Tuning an antibody against a DUF937 protein

The target is a DUF937 domain-containing protein from Hyphomicrobiales: MGLLDGIIGGAIGVEIATLINGYIEKRGGLQNVVADFEKGGYGDKVKSWIGTGPNMPITAEQVQQTLGSDRMKELGNKFGIPMDKVAAQLAEYLPKAIDKVTPEGKLPTDKS

The starting binder is an antibody Fv: VH: DVQLQESGPSLVKPSQTLSLTCSVTGDSVTSSAWSWIRKFPGNRLEYMGFVFPTGSAYYNPSLKSRISITRDTSKNQYYLDLNSVTTEDTATYYCANSANFYWGQGTLVTVSA VL: DIVLTQSPATLSVTPGNSVSLSCRASQSISDSLHWYQQKSHESPRLLIKYASERASGIPSRFSGSGSGTDFTLSINSVETEDFGMYFCQQNSSYLQTFGGGTKLEIK

Co-folded model of the target and the binder:
Amino acid sequence: MGLLDGIIGGAIGVEIATLINGYIEKRGGLQNVVADFEKGGYGDKVKSWIGTGPNMPITAEQVQQTLGSDRMKELGNKFGIPMDKVAAQLAEYLPKAIDKVTPEGKLPTDKS
Amino acid sequence: DVQLQESGPSLVKPSQTLSLTCSVTGDSVTSSAWSWIRKFPGNRLEYMGFVFPTGSAYYNPSLKSRISITRDTSKNQYYLDLNSVTTEDTATYYCANSANFYWGQGTLVTVSA
Amino acid sequence: DIVLTQSPATLSVTPGNSVSLSCRASQSISDSLHWYQQKSHESPRLLIKYASERASGIPSRFSGSGSGTDFTLSINSVETEDFGMYFCQQNSSYLQTFGGGTKLEIK
């Protein structure tokens, strides 16, 4: 049973999970992803996604600012996700994915 | 460096299934998206579809009733099956990697009685 | 489907002269337009990615420009090894599409 199927749906769920997993893997783990958003000025947002309360929203523009155009193109192209969808899809689903993989309200043990 | 090599029959009869293998070296079939593209006589290129790193596939809607793209991660290969072929499926078939824009050498498949 | 229309279909040029090849998309694709060269009996070779980014190892006489719907591949001082087919390709949607190609041939 897919962890995101009830939230995102079949083919879209595979697409988004691929993009998010690829981003986390390319960054060397969830801790580095969190650091990216903290450096971008969005630490309160990412803390809300990890925490047990409501997730703060993030915009496609804020995601693009955090990741940069080159990384978004690389991820999209590598994982078969259309360029027009990368920032918007991350903005919509990254909070949900991080929340889902941090159910105890904290980062998992640091592992690669 | 990533290398892609197509293999399979060069001649297929109408109504049969065209089956091709792409052998990948230098990268894993689970690390990126892997595509099939064909070039018809007359230089028209058609994107056929791709397999996601997760093993799911996207198919060109014009082929969706006839196409299957699958993979075997233990052999580091991915496959094209195209059912119910006609002479209009005669083309050079390429496997390709989207992430680095690499293409295999291509294999000509002729569909003829 | 996003249709890519390449023009001209054939372009004859004397080596040393410069040329421009056109690719027009049926809807905006931002900068998700890539250019390939294909010589006889070879696989396609990436020249330009994302409208203007030259691929690794591609000579500086190749350049790309454009955004949205209108894209141009420029070849300054064409050399004899440049003759062959040129295709544009878009990946702004899951259904990728190709232009019909421009044949660059010796005049």

Antibody residues carry H: or L: for the heavy or light chain, target residues have no prefix, and numbering is sequential along each chain. The site combines a helix bearing Val14, Glu15 and Thr18 with a lysine-rich stretch from Asp70 to Lys85, where a loop of Gly80, Ile81 and Pro82 joins two helices. All structures and binding effects here are computed, not measured, and may be mistaken.

Each round modifies the baseline, the best design so far. Round 1 puts isoleucine in place of H:Pro53, which rests against Thr18 and Phe79. The variant scores far below the baseline. No reliable pose emerges, perhaps because CDR-H2 depends on proline's compact, rigid ring.

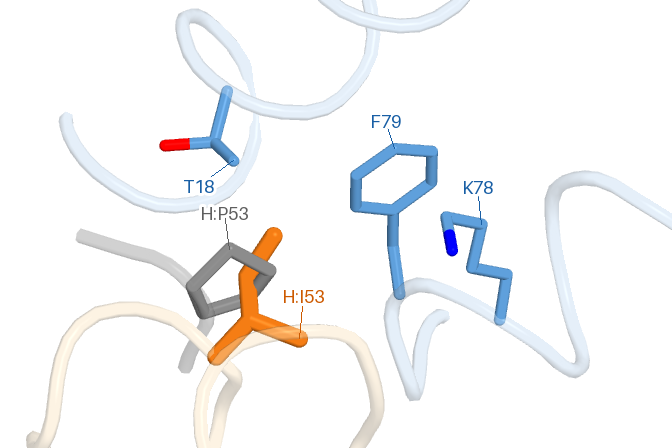
Isoleucine in place of H:Pro53 near Thr18, Lys78 and Phe79, with the old side chain gray, the new one orange and target residues blue. Throughout, dashed lines are the polar contacts of just the one model drawn; the text counts only contacts that most of the models share.

Round 2 tries isoleucine in place of L:Ser30, which has no lasting contact with the target. This is predicted to be damaging. The binding pose becomes uncertain, and the contacts do not explain why.

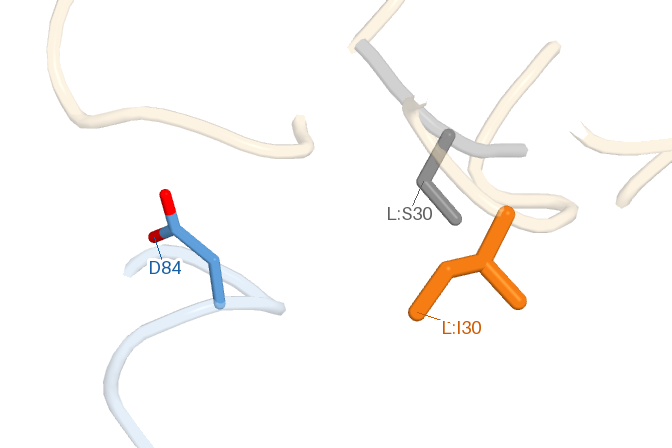
Isoleucine in place of L:Ser30, with Asp84.

Round 3 puts glycine in place of H:Ala99, a CDR-H3 residue lying against Lys78. The change is predicted to be tolerated, without gain, and is not kept. The glycine backbone hydrogen-bonds to Asn77, H:Ser32 bonds to Lys78 and L:Tyr94 reaches Ile81, possibly just offsetting the lost packing.

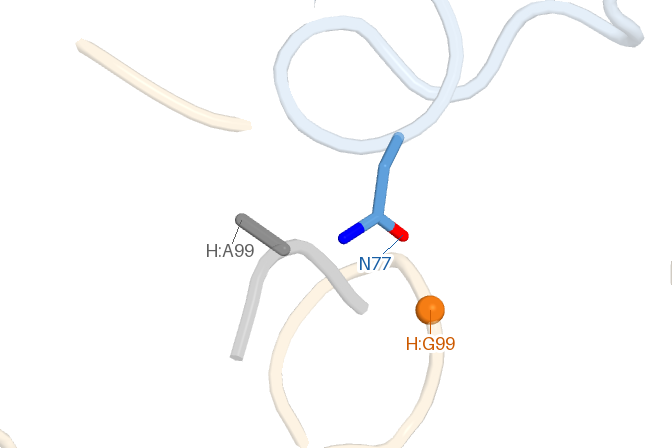
Glycine in place of H:Ala99 beside Asn77, with the old binder overlaid on the new pose.

Round 4 combines arginine in place of H:Pro53, the partner of Thr18 and Phe79, with leucine in place of L:Ser30, which has no regular partner. The pair is predicted to bind far worse. It has no dependable pose, and either change could be responsible, since both positions have already proved sensitive.

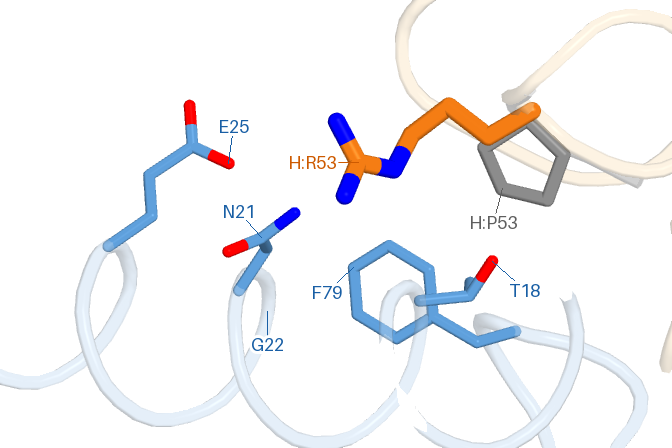
Arginine in place of H:Pro53, overlaid on the earlier pose near Thr18, Glu25 and Phe79.

In round 5, valine goes in place of H:Phe50, whose ring lies on Gly80. The result is about level with the baseline, which stays. Valine makes no persistent contact, but H:Phe52 now covers Gly80 and may compensate.

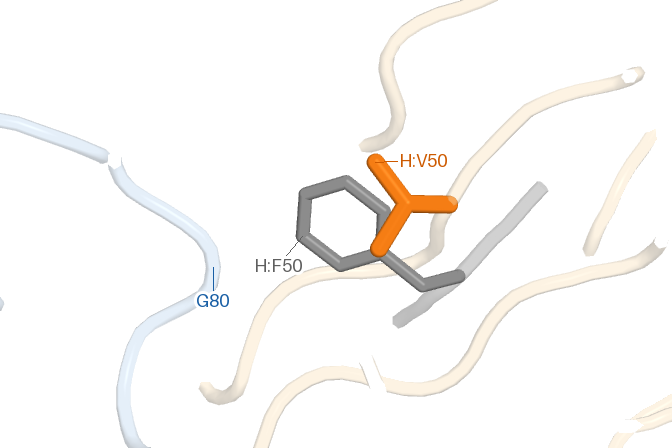
Valine in place of H:Phe50, with Gly80.

Round 6 pairs glycine in place of H:Ala99, which touches Lys78, with threonine in place of L:Asp31, which forms a salt bridge with Lys73. Together they are predicted to be advantageous, and both enter the baseline. The contacts gained in round 3 return, while threonine gives up the bridge and grazes Met83. Since glycine alone is neutral, the benefit seems to need threonine, by itself or in combination, though its faint contact hardly explains it.

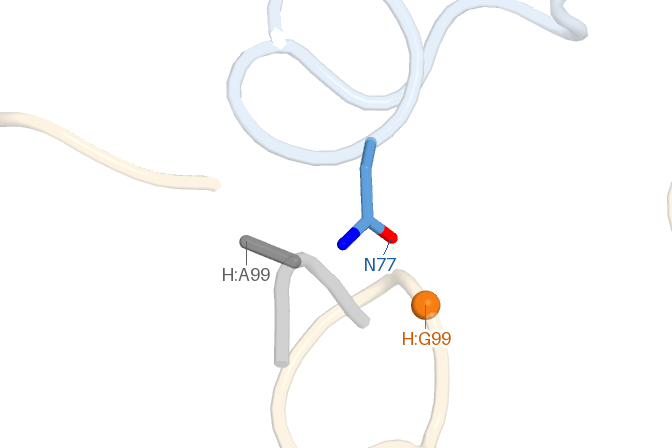
Glycine in place of H:Ala99 near Asn77, with the old binder superimposed on the new pose.

Round 7 puts glutamine in place of L:Glu53, which bridges to Lys73 but sits close to the similarly charged Asp70. The variant scores below the baseline. Glutamine only brushes those two residues, and although the light chain gains contacts with Asn77, H:Ser32 loses its bond to Lys78 and L:Tyr94 leaves Ile81. The attraction to Lys73 probably outweighs the repulsion from Asp70.

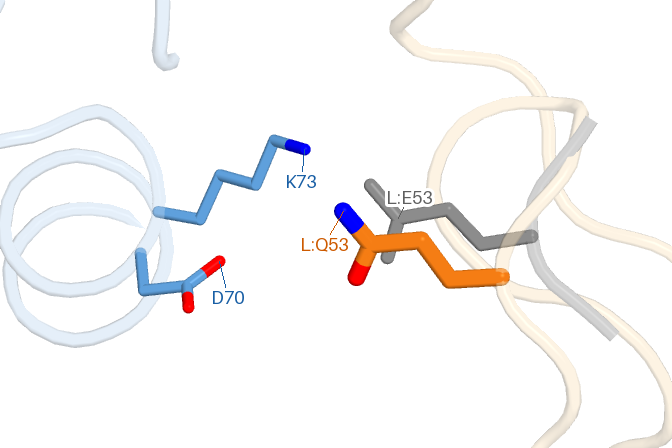
Glutamine in place of L:Glu53, with Asp70 and Lys73.

Round 8 tries valine in place of H:Phe101, which leans on Asn77. This is predicted to destabilize the complex severely. No convincing pose remains, suggesting that a short, branched side chain cannot stand in for the ring.

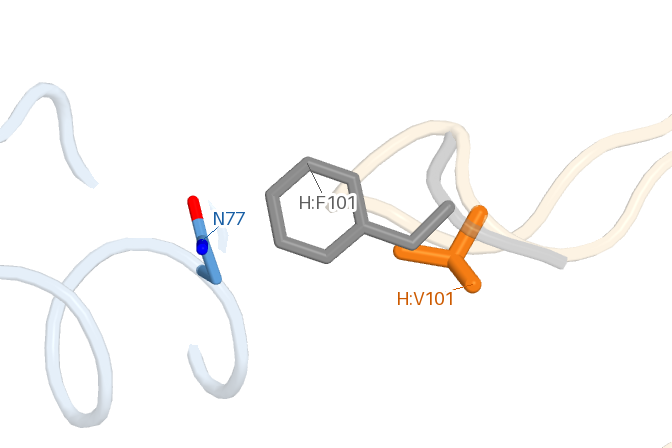
Valine in place of H:Phe101, with Asn77.

Round 9 alters the same Asn77 contact with glutamine in place of H:Phe101. The design is predicted to bind worse. Glutamine finds no stable partner, and the H:Ser32 hydrogen bond to Lys78 gives way to simple packing. Taken with valine, this suggests a preference for a large aromatic residue.

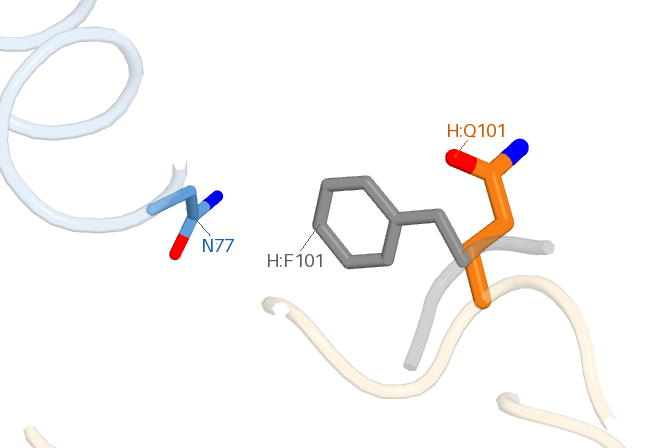
Glutamine in place of H:Phe101, with Asn77.

Round 10 puts leucine in place of H:Gly99, whose backbone bonds to Asn77. Predicted binding is essentially unchanged, so glycine stays. Leucine packs against Asn77 instead, and H:Thr54 gains a hydrogen bond to Glu15. There appears to be room here for a larger side chain.

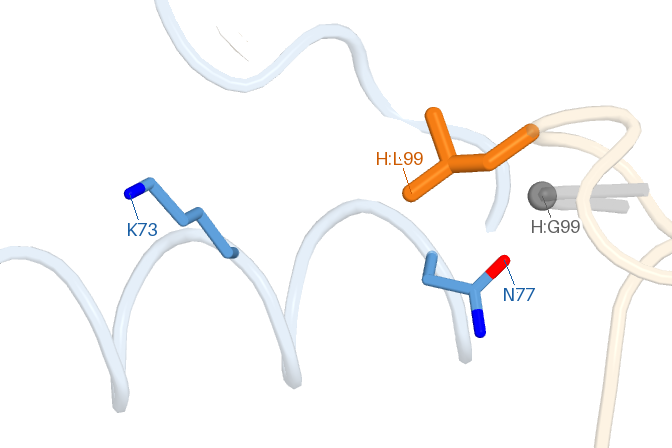
Leucine in place of H:Gly99, with Lys73 and Asn77.

In round 11, tyrosine goes in place of H:Phe52, which lies against Glu15. It is predicted to be tolerated but no better, and the baseline stands. The ring keeps its contact, and hydrogen bonds appear elsewhere to Glu15, Asn77 and Gly80. These may be balanced by the loss of the H:Ser32 bond to Lys78 and of L:Tyr50 packing against Met83.

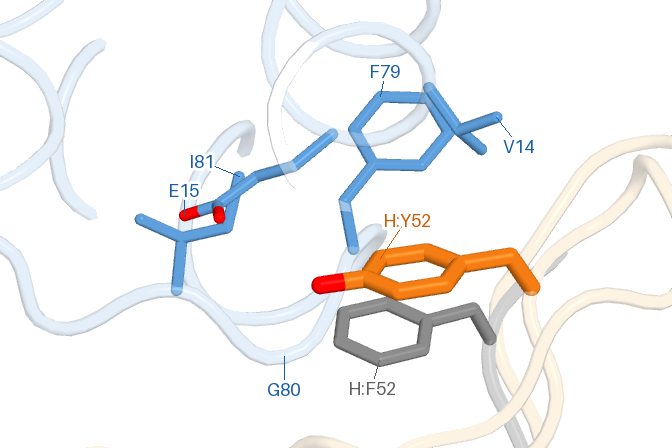
Tyrosine in place of H:Phe52, with Val14, Glu15 and Phe79 through Ile81.

Round 12 combines arginine in place of H:Phe52, next to Glu15, with phenylalanine in place of L:Tyr94, which covers Ile81, Pro82 and Lys85. The pair scores below the baseline. Both positions keep their packing and arginine adds a salt bridge to Glu15, but H:Ser31 and H:Ser32 lose their bonds to Lys78, and H:Phe101 leaves Asn77. Those losses may outweigh the bridge, though neither change can be singled out.

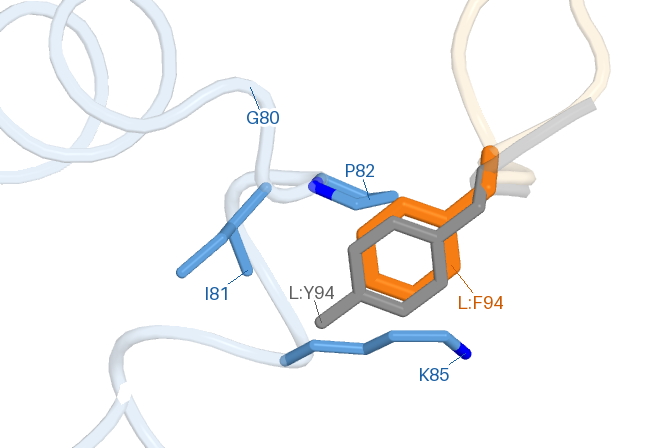
Phenylalanine in place of L:Tyr94, with Gly80, Ile81, Pro82 and Lys85.

Round 13 tries lysine in place of H:Gly99, the backbone partner of Asn77. The change is predicted to be highly damaging. The antibody cannot be placed with confidence. Because leucine fits here, charge is a likelier cause than size, with Lys73 and Lys78 nearby.

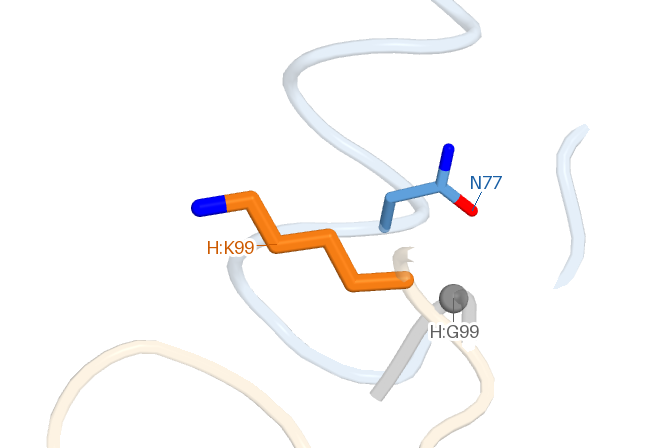
Lysine in place of H:Gly99, with Asn77.

Round 14 puts arginine in place of H:Ser56, which only skims Glu15. This is predicted to stabilize the complex, and it joins the baseline. Arginine lies along Glu15, forms a salt bridge with it and hydrogen-bonds to the Ala11 backbone. H:Thr54 also engages Glu15 and H:Phe52 reaches Gly80, although H:Phe101 slips off Asn77. The long, positive side chain probably reaches partners that serine cannot.

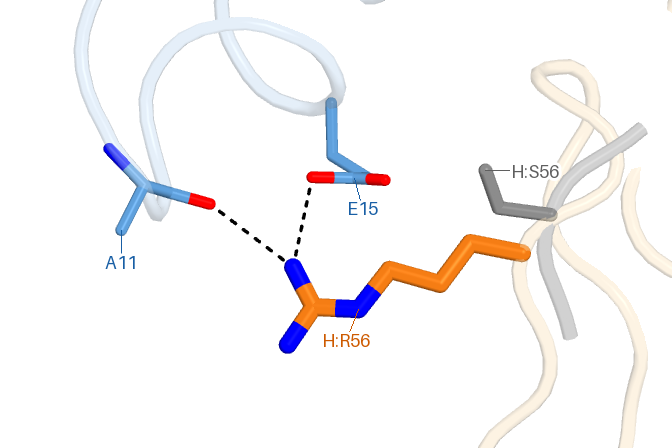
Arginine in place of H:Ser56, with Ala11 and Glu15.

In round 15, histidine goes in place of H:Ser31, which bonds to Lys78 through its backbone. It scores alongside the baseline and is not retained. The bond persists, presumably because it needs no particular side chain.

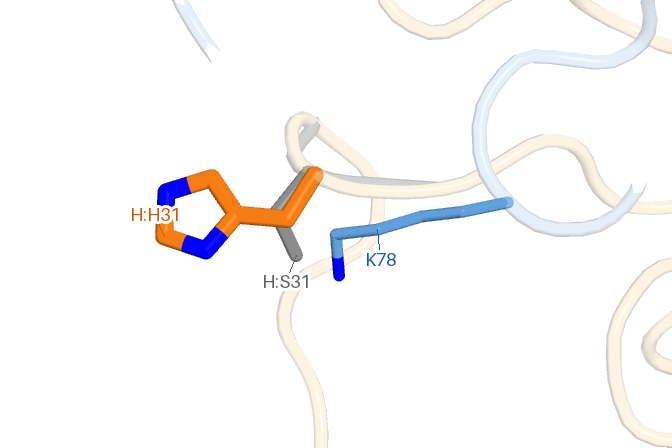
Histidine in place of H:Ser31, with Lys78.

Round 16 puts leucine in place of L:Asn91, by now in only light contact with Asn77, Pro82 and Met83. The design is predicted to bind better and becomes the baseline. Leucine merely grazes Pro82, but H:Phe101 settles back against Asn77, so the benefit may come indirectly from better packing between the antibody loops.

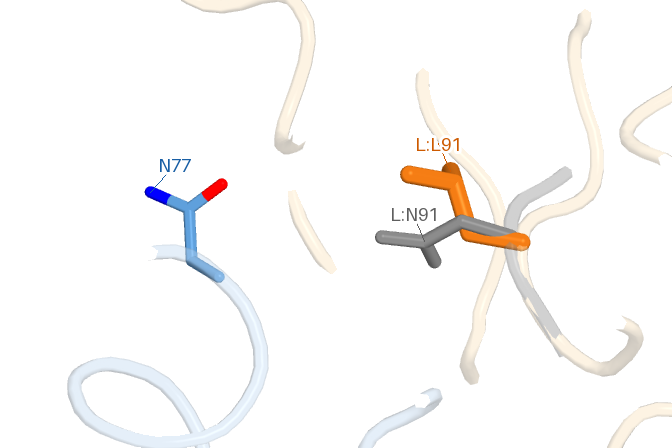
Leucine in place of L:Asn91, with Asn77.

The best design overall carries H:Arg56, H:Gly99, L:Thr31 and L:Leu91. It has a confidently modelled interface and is predicted to bind far better than the start: VH: DVQLQESGPSLVKPSQTLSLTCSVTGDSVTSSAWSWIRKFPGNRLEYMGFVFPTGRAYYNPSLKSRISITRDTSKNQYYLDLNSVTTEDTATYYCANSGNFYWGQGTLVTVSA VL: DIVLTQSPATLSVTPGNSVSLSCRASQSISTSLHWYQQKSHESPRLLIKYASERASGIPSRFSGSGSGTDFTLSINSVETEDFGMYFCQQLSSYLQTFGGGTKLEIK

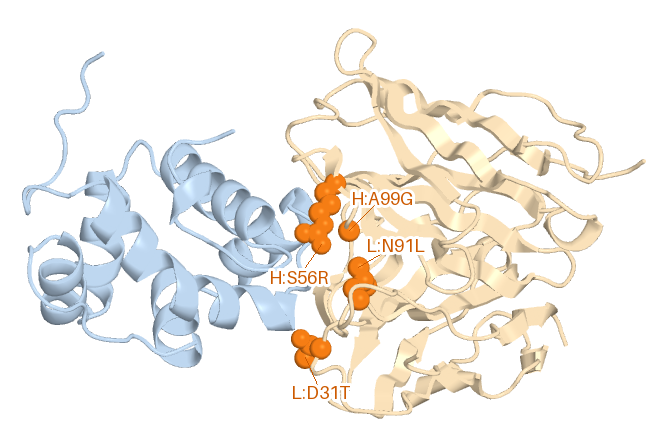
The whole final complex, with the target pale blue, the binder pale orange and the changed side chains as orange spheres.

The predictions favor a binder that meets this target's charges at specific positions: a long, positive side chain at H:56 for Glu15, supported by H:Thr54, and an acidic one at L:53 for Lys73. Hydrogen bonds from H:Ser31, H:Ser32 and H:Ala33 hold Lys78, largely through the backbone, while L:Ser32 and L:Ser92 bond to Asp84.

For packing, they favor proline at H:53 against Phe79, phenylalanine at H:101 against Asn77 and hydrophobic leucine at L:91. Aromatic rings cover much of the rest, with phenylalanine or tyrosine at H:52 on Glu15, L:Tyr50 on Lys73 and Met83, and L:Tyr94 on Ile81, Pro82 and Lys85. The predictions argue against bulky replacements for H:Pro53 or L:Ser30, removing the H:Phe101 ring, neutralizing L:Glu53, and putting lysine at H:99, where glycine, alanine and leucine all appear to fit.